The target was a cytochrome c from Gammaproteobacteria, possibly a single domain of the full protein. Its site was a helical surface where methionines, prolines and a valine lay among charged side chains.

Target sequence: MKKTTQSIVFALIASLSLTMPAWSGEELDRRESLNLTASEKHHLLSEMRTMLGSIQGILTGIGTEDRDLIMRSAREAGMQMTRGTPQSLKQKLPPAFKEIGPPTHMMFDELAVRAETDDMATLAEFTGQLMRKCQQCHAKFKAD

Starting binder, a 66-residue miniprotein: QEDEDFDEDDEYEEEMIDYMYDYFEARGVDGDDIREYYKEYREEGEFDDVEDFLYHLLRFMLRRRR

Backbone model:
Amino acid sequence: MKKTTQSIVFALIASLSLTMPAWSGEELDRRESLNLTASEKHHLLSEMRTMLGSIQGILTGIGTEDRDLIMRSAREAGMQMTRGTPQSLKQKLPPAFKEIGPPTHMMFDELAVRAETDDMATLAEFTGQLMRKCQQCHAKFKAD
Amino acid sequence: QEDEDFDEDDEYEEEMIDYMYDYFEARGVDGDDIREYYKEYREEGEFDDVEDFLYHLLRFMLRRRR
């Protein structure tokens, strides 16, 4: 009789441990799904990594006052990047995504132009405005 | 529906110009000026592609406000 009670308690604890991780993430994430194929998701995430590298180069260039590095890094994520986006991916992007995405790429190109003449504090402020666009998109959409 | 021999470069250029139009208008630039510069780009062929035109226009418009 004593061993049966301990077995029930262990089984209940184990059951609770197995069920908790699956629920916390998906139910809390209320962002709009883009409903992408694996190939489309891979392409979008590759573009996001390139844009992250662009921001890293911009910030390094600002910190070292290297205008050529700022310009080259910014141009990597400009509107030219959209020429490579597959049509099937473009067709799945909702209007709200398209209100944020292209202006963000154009801000990268504007930053490259501004890097020719603006002081580093101004470039840093503009980079902050640019990253607000990143936050807006990432607050609304998920690539799953 | 997109099976016709439609020039994808022309469609891409029109899409980019629409985004440029919205971008500059949000910053107080007259859309009629953007359309005029785009027409000159198409007629004169001074740039290799629409992205080069965009970059030139950004430099021109940002400095012109001075």

All structures and binding effects described here were computed, and none was measured.

The binder used its first and third helices. On helix 1, Y12, M16, Y19, M20 and Y23 lay along the target's M79, P102 and M106, flanked by salt bridges from binder D9 and R27. Helix 3, from E51 to R63, stretched from target R83 to E116. Each variant added several replacements to the baseline, meaning the best design so far, and replacements always refer to the binder.

L54F, R59H and R63M, all on helix 3, were checked in silico and looked like a wash. The phenylalanine kept leucine's contact with target M79 and also reached M106 and D109. Both arginines gave up salt bridges to target E116, with H59 substituting a hydrogen bond and M63 finding no lasting partner. Extra packing may have offset the lost charge pairing. The starting design remained the baseline.

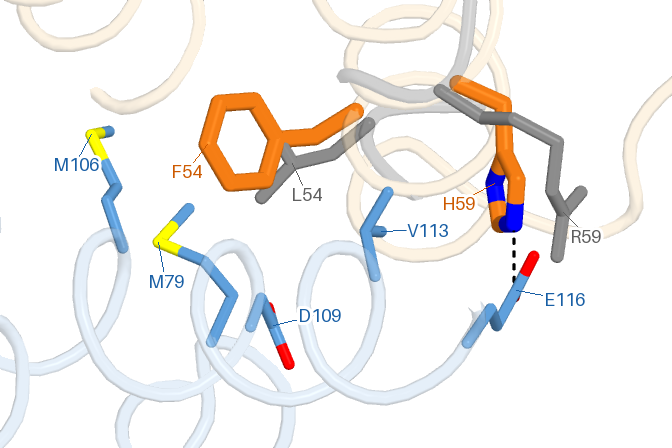
L54F and R59H near target M79, M106, D109 and E116, with old side chains gray, new ones orange and target residues blue. These views use one predicted model apiece and draw its polar contacts as dashes; some don't hold up in repeat predictions, and the text doesn't count them.

With D9K, E15D and Y55H, predicted target engagement was comparable to the baseline. Reversing the charge at binder position 9 removed the salt bridge to target R83, and shortening position 15 ended a glancing contact with target K90. On helix 3, H55 hydrogen-bonded to target R75 and D109, where tyrosine had bonded to E116. The bridge to R83 therefore seemed dispensable, at least in this combination.

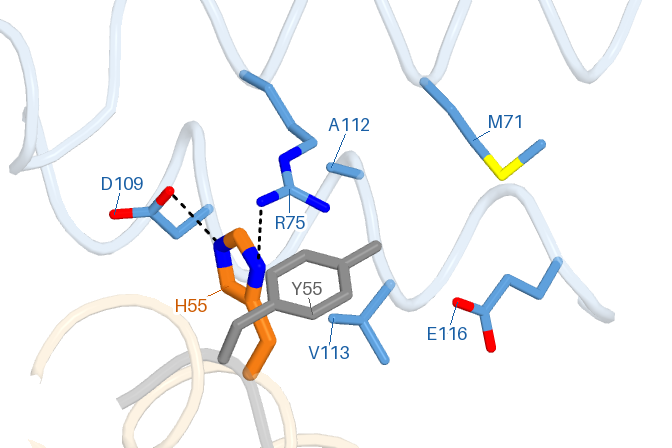
Y55H beside target R75, D109, V113 and E116.

Variant M16F, E51D and Y55G, modelled against the target, showed a loss in affinity. Binder F16 still rested on target M79, and D51 preserved the salt bridge to target R83. Glycine, however, surrendered nearly everything the tyrosine had done at target R75, A112, V113 and E116. Its flexibility may also have loosened helix 3, though the blame could not be assigned to one replacement.

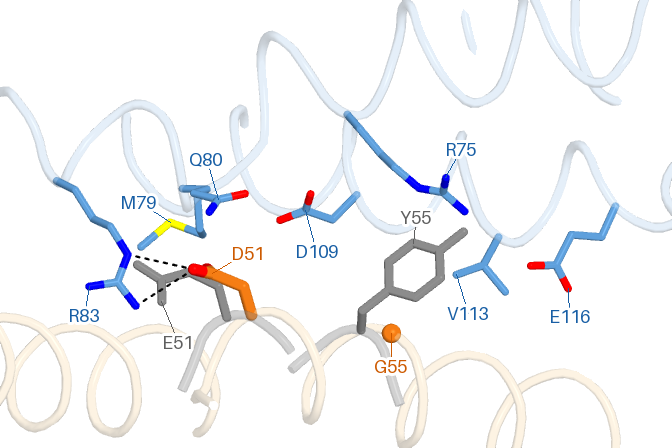
E51D and Y55G with target R75, Q80, R83 and V113.

An in silico check of Y19P, Y23Q and E51G pointed to a large downgrade. Binder Q23 lost the tyrosine's contact with target M107 and its hydrogen bond to E110, G51 could not pair with target R83, and the binder shifted on the site. P19 still touched target P102, but proline lacks a backbone NH and may have distorted helix 1.

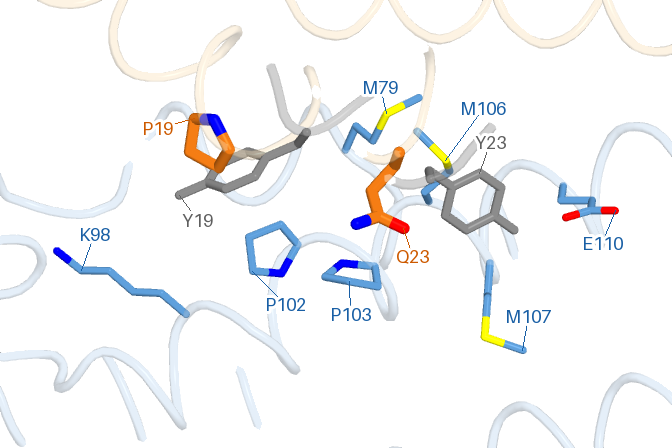
Y23Q and Y19P facing target P102, P103, M106, M107 and E110.

The computed effect of Y19E, Y23F and V50I was reduced engagement relative to the baseline. Without the hydroxyl, binder F23 could not hydrogen-bond to target E110, and it also left P103 and M107. Binder E19 put a charge against the nonpolar ring of target P102, while position 50 only grazed target R83, as before. The two tyrosine replacements were the likelier causes.

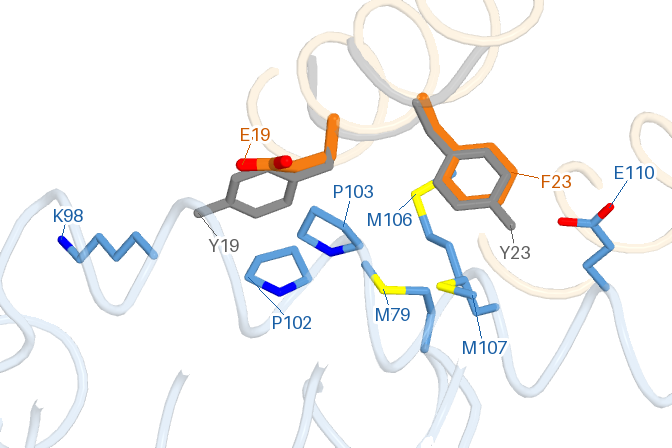
Y23F and Y19E alongside target P102, P103, M107 and E110.

Variant Y12V, E51F and L58D gave a large predicted loss in affinity. No reliable binding arrangement emerged, so there were no new contacts to interpret. In the baseline, binder Y12 had hydrogen-bonded to target T82 and the M79 backbone, E51 had paired with target R83, and L58 had lain against target D109 and E110. An aspartate facing those two acids would plausibly be repelled.

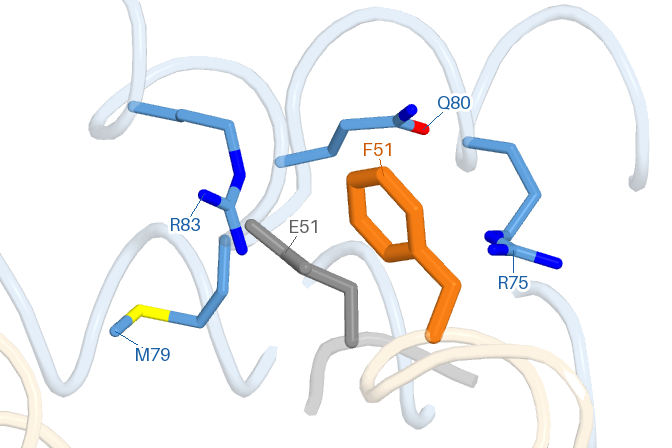
E51F, with the variant laid onto the earlier design's pose, near target R75, M79, Q80 and R83.

Checked computationally, D49R, Y55P and R63I came out about even with the baseline. In the binder's loop, R49 leaned on target R83 despite their shared charge. P55 kept only a faint touch on target V113, and I63 traded the salt bridge to target E116 for packing against V113 and R114. The contacts did not explain why a proline within helix 3 was tolerated.

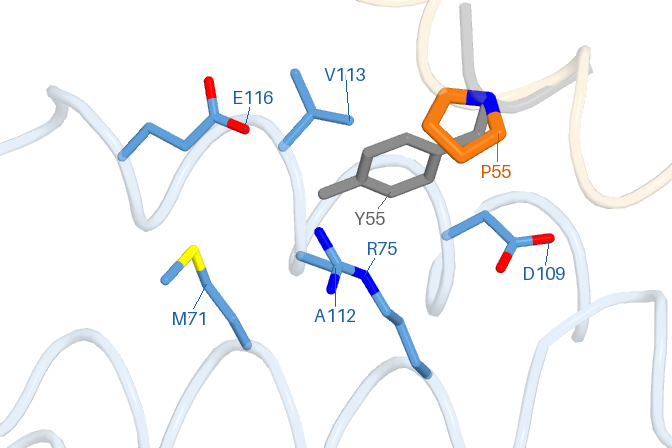
Y55P opposite target R75, A112, V113 and E116.

V50G, E51N and R59F left modelled engagement much as it was. Binder G50 no longer brushed target R83, and N51 stayed against target Q80 but lost the bridge to R83. F59 likewise held on to target V113 while losing the bridge to E116. Either these ion pairs were worth little, as is common near solvent, or new packing from binder Y19 and M61 compensated.

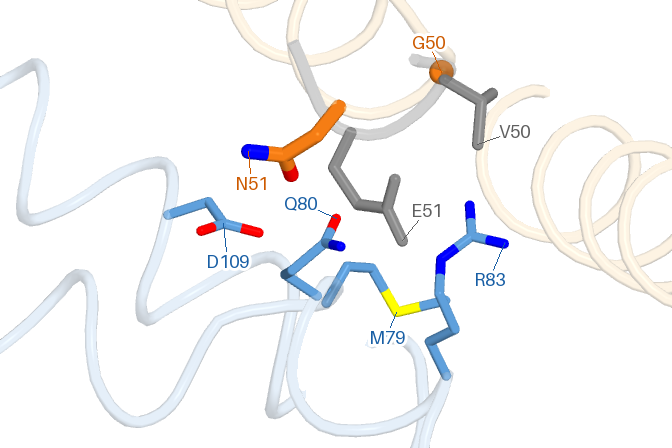
E51N and V50G next to target M79, Q80 and R83.

For Y19Q, Y23F and L54N, the prediction was a steep drop in affinity. Binder Q19 stayed on target P102, and F23 again lacked the hydrogen bond to target E110. N54 left target M79 for M106 and a hydrogen bond to D109. Placing a polar amide by the methionines probably carried a desolvation cost, on top of losing both tyrosines.

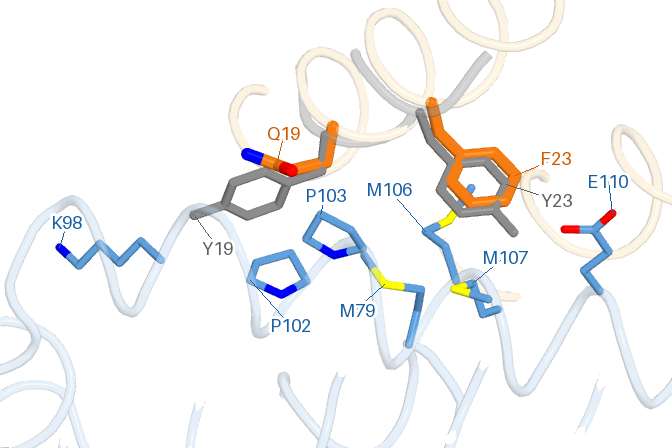
Y23F and Y19Q with target P102, M106, M107 and E110.

M16F, E40K and L54F were checked in silico and looked like an upgrade. Binder F16 covered target M106 as well as M79, while F54 moved from target M79 to M106 and D109. K40, on helix 2, made no lasting target contact. Aromatic rings pack well against methionine's polarizable sulfur, but each phenylalanine had appeared earlier without a gain. They may have worked as a pair, or their earlier companions may have masked a benefit. All three replacements entered the baseline.

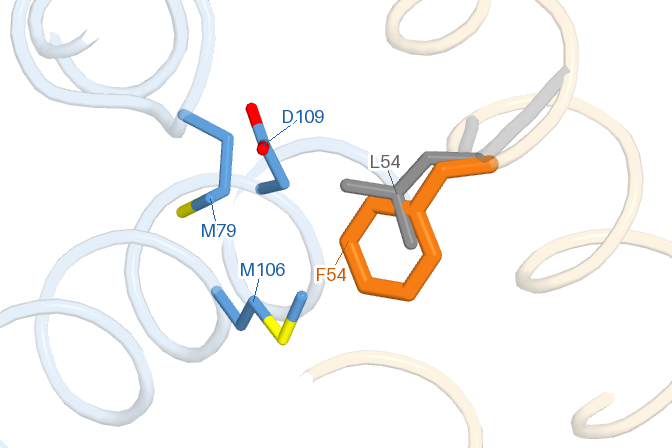
L54F among target M79, M106 and D109.

Predicted engagement with F16L, Y19L and E51I fell below this new baseline. Both leucines touched target P102, but neither reached M106 as the rings had. I51 exchanged the salt bridge to target R83 for nonpolar contact with M79 and R83, and binder Y12 lost its hydrogen bonds. Thinner coverage of target M106 was one reasonable explanation.

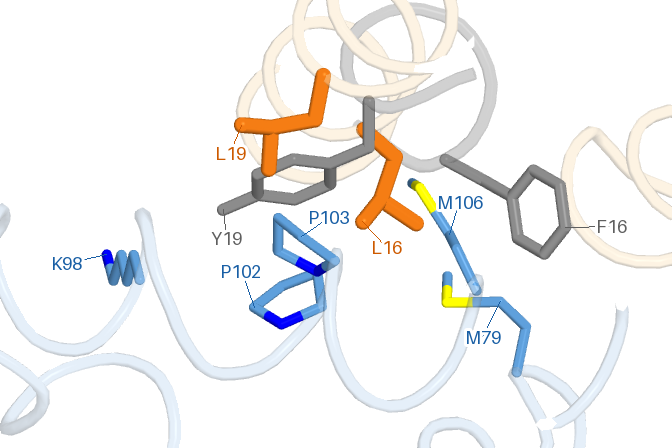
Y19L and F16L near target M79, P102, P103 and M106.

Variant R27H, V50K and L62V, evaluated against the target, lost computed affinity. Histidine, shorter and mostly uncharged, could not maintain binder R27's salt bridge to target E110. K50 made no stable contact, and the neighbouring binder E51 lost its bridge to target R83. Since V62 still met target V113 and added R114, the altered charges seemed the more probable cause.

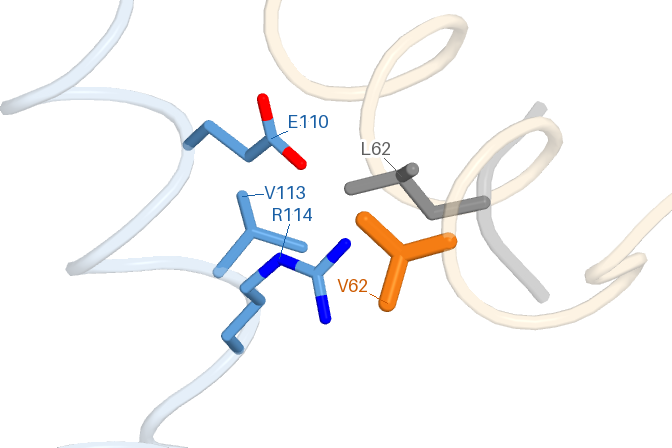
L62V beside target E110, V113 and R114.

In silico, Y12E, Y55M and L58V looked like a wash. Binder E12 swapped the tyrosine's hydrogen bonds and packing for a salt bridge to target K90. M55 retained contact with target R75 and V113, and the smaller V58 kept target E110 and V113 while letting go of D109. These positions appeared to accept alternatives, but nothing was carried forward.

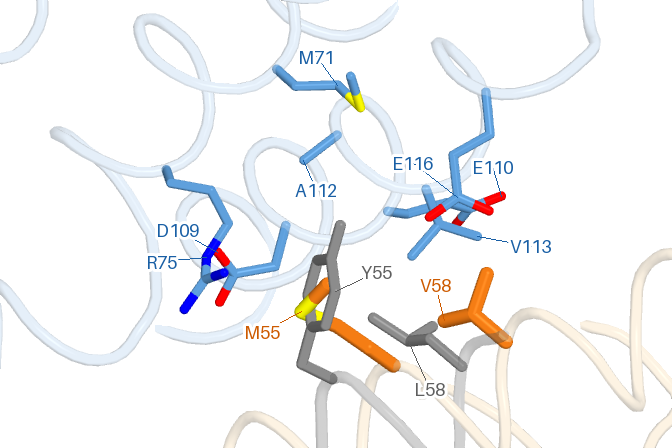
Y55M and L58V facing target R75, D109, E110 and V113.

The modelled effect of F16I, Y23E and L62F was sharply reduced engagement. Binder E23 abandoned the packing against target P103, M106 and M107 and set a negative charge beside E110, formerly a hydrogen-bond partner. I16 lost target M106. F62 spread from target V113 onto E110 and R114, but any benefit was presumably swamped by the damage along helix 1.

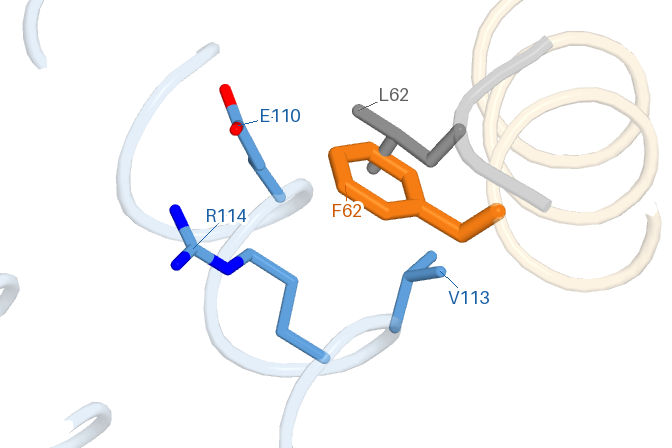
L62F with target E110, V113 and R114.

Variant Y37Q, D48K and Y55E brought a predicted gain in affinity. Where tyrosine had lain against target R75 and hydrogen-bonded to E116, binder E55 formed a salt bridge with R75 while still touching target V113. That pairing was the most visible explanation. Neither position 37 on helix 2 nor position 48 in the loop contacted the target steadily, before or after, though they could have acted through the fold or overall charge. All three joined the baseline.

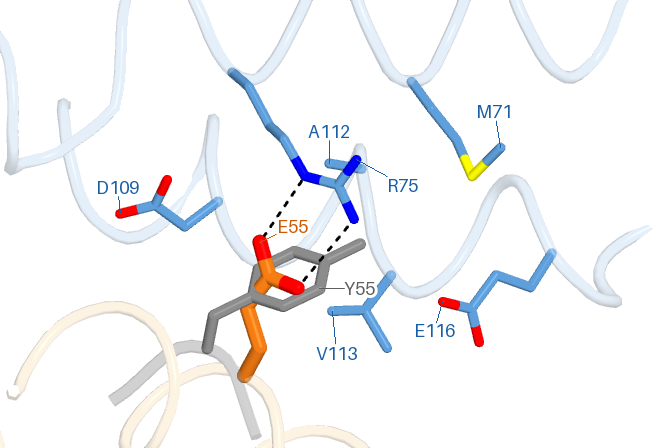
Y55E near target R75, D109, V113 and E116.

F16M, M20I and Y23K, checked in silico, looked like a downgrade. Binder M16 still touched target M79 and M106, while I20 lost a marginal contact with the latter. K23 gained a salt bridge to target E110 but left M106 and M107 and approached the positive R114. The binder shifted, and its R27 lost its own bridge to target E110. Complementary charge was apparently no substitute for the tyrosine.

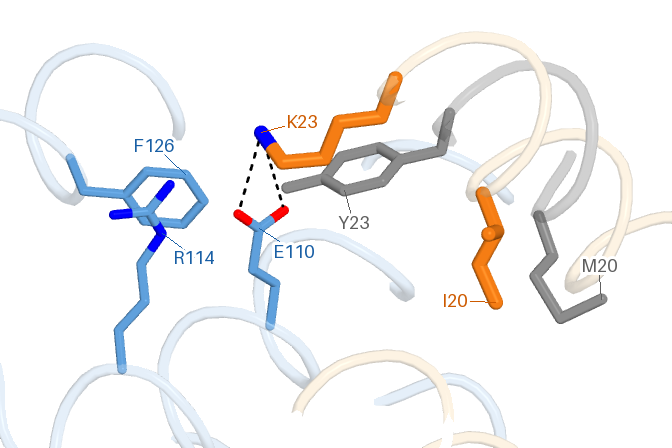
Y23K and M20I, with the old binder laid onto the new pose, near target E110, R114 and F126.

With F54M, E55L and R65N, expected engagement was lower than the baseline's. Binder M54 kept the ring's partners and added target M79, but binder F16 slipped off target M106. L55 could only rest against target R75, without pairing with its charge. N65 lost a salt bridge to target E110, although it also relieved a like-charge approach to R114. Lost ion pairs and altered packing may both have contributed.

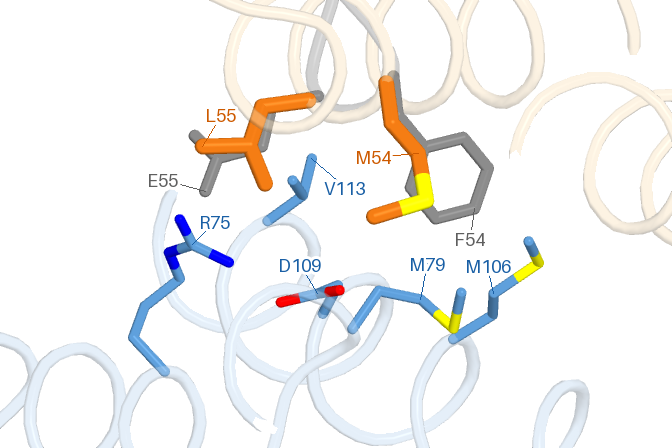
F54M and E55L among target R75, M79, M106 and D109.

The best design overall carried M16F, Y37Q, E40K, D48K, L54F and Y55E. It was predicted to bind better than the start, with a confidently modelled interface.

Final sequence: QEDEDFDEDDEYEEEFIDYMYDYFEARGVDGDDIREQYKKYREEGEFKDVEDFFEHLLRFMLRRRR

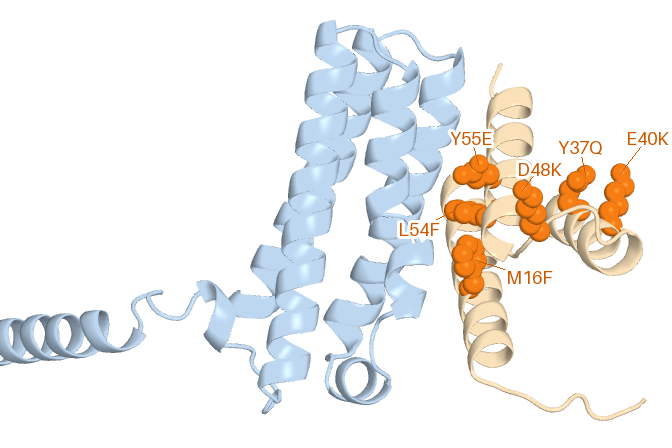
The whole final complex, with the target pale blue, the binder pale orange and side chains that differ from the start as orange spheres.

Taken together, the predictions favored aromatic cover over the target's methionines and prolines, with matched charges around it, although no replacement was tested alone. That meant phenylalanines at binder positions 16 and 54 around target M79 and M106, and tyrosine at 19 over target P102. It also meant tyrosine at 23, whose ring met target M106 and M107 while its hydroxyl reached E110. Every variant that replaced either tyrosine fared worse. At the edges, the predictions favored glutamate at 55 for target R75 and arginine at 27 for target E110, while binder positions 9, 59 and 63 were more forgiving. The things to avoid were smaller or polar side chains in place of those rings, a charge of either sign at 23, and probably an acid at 58, facing the target's D109 and E110.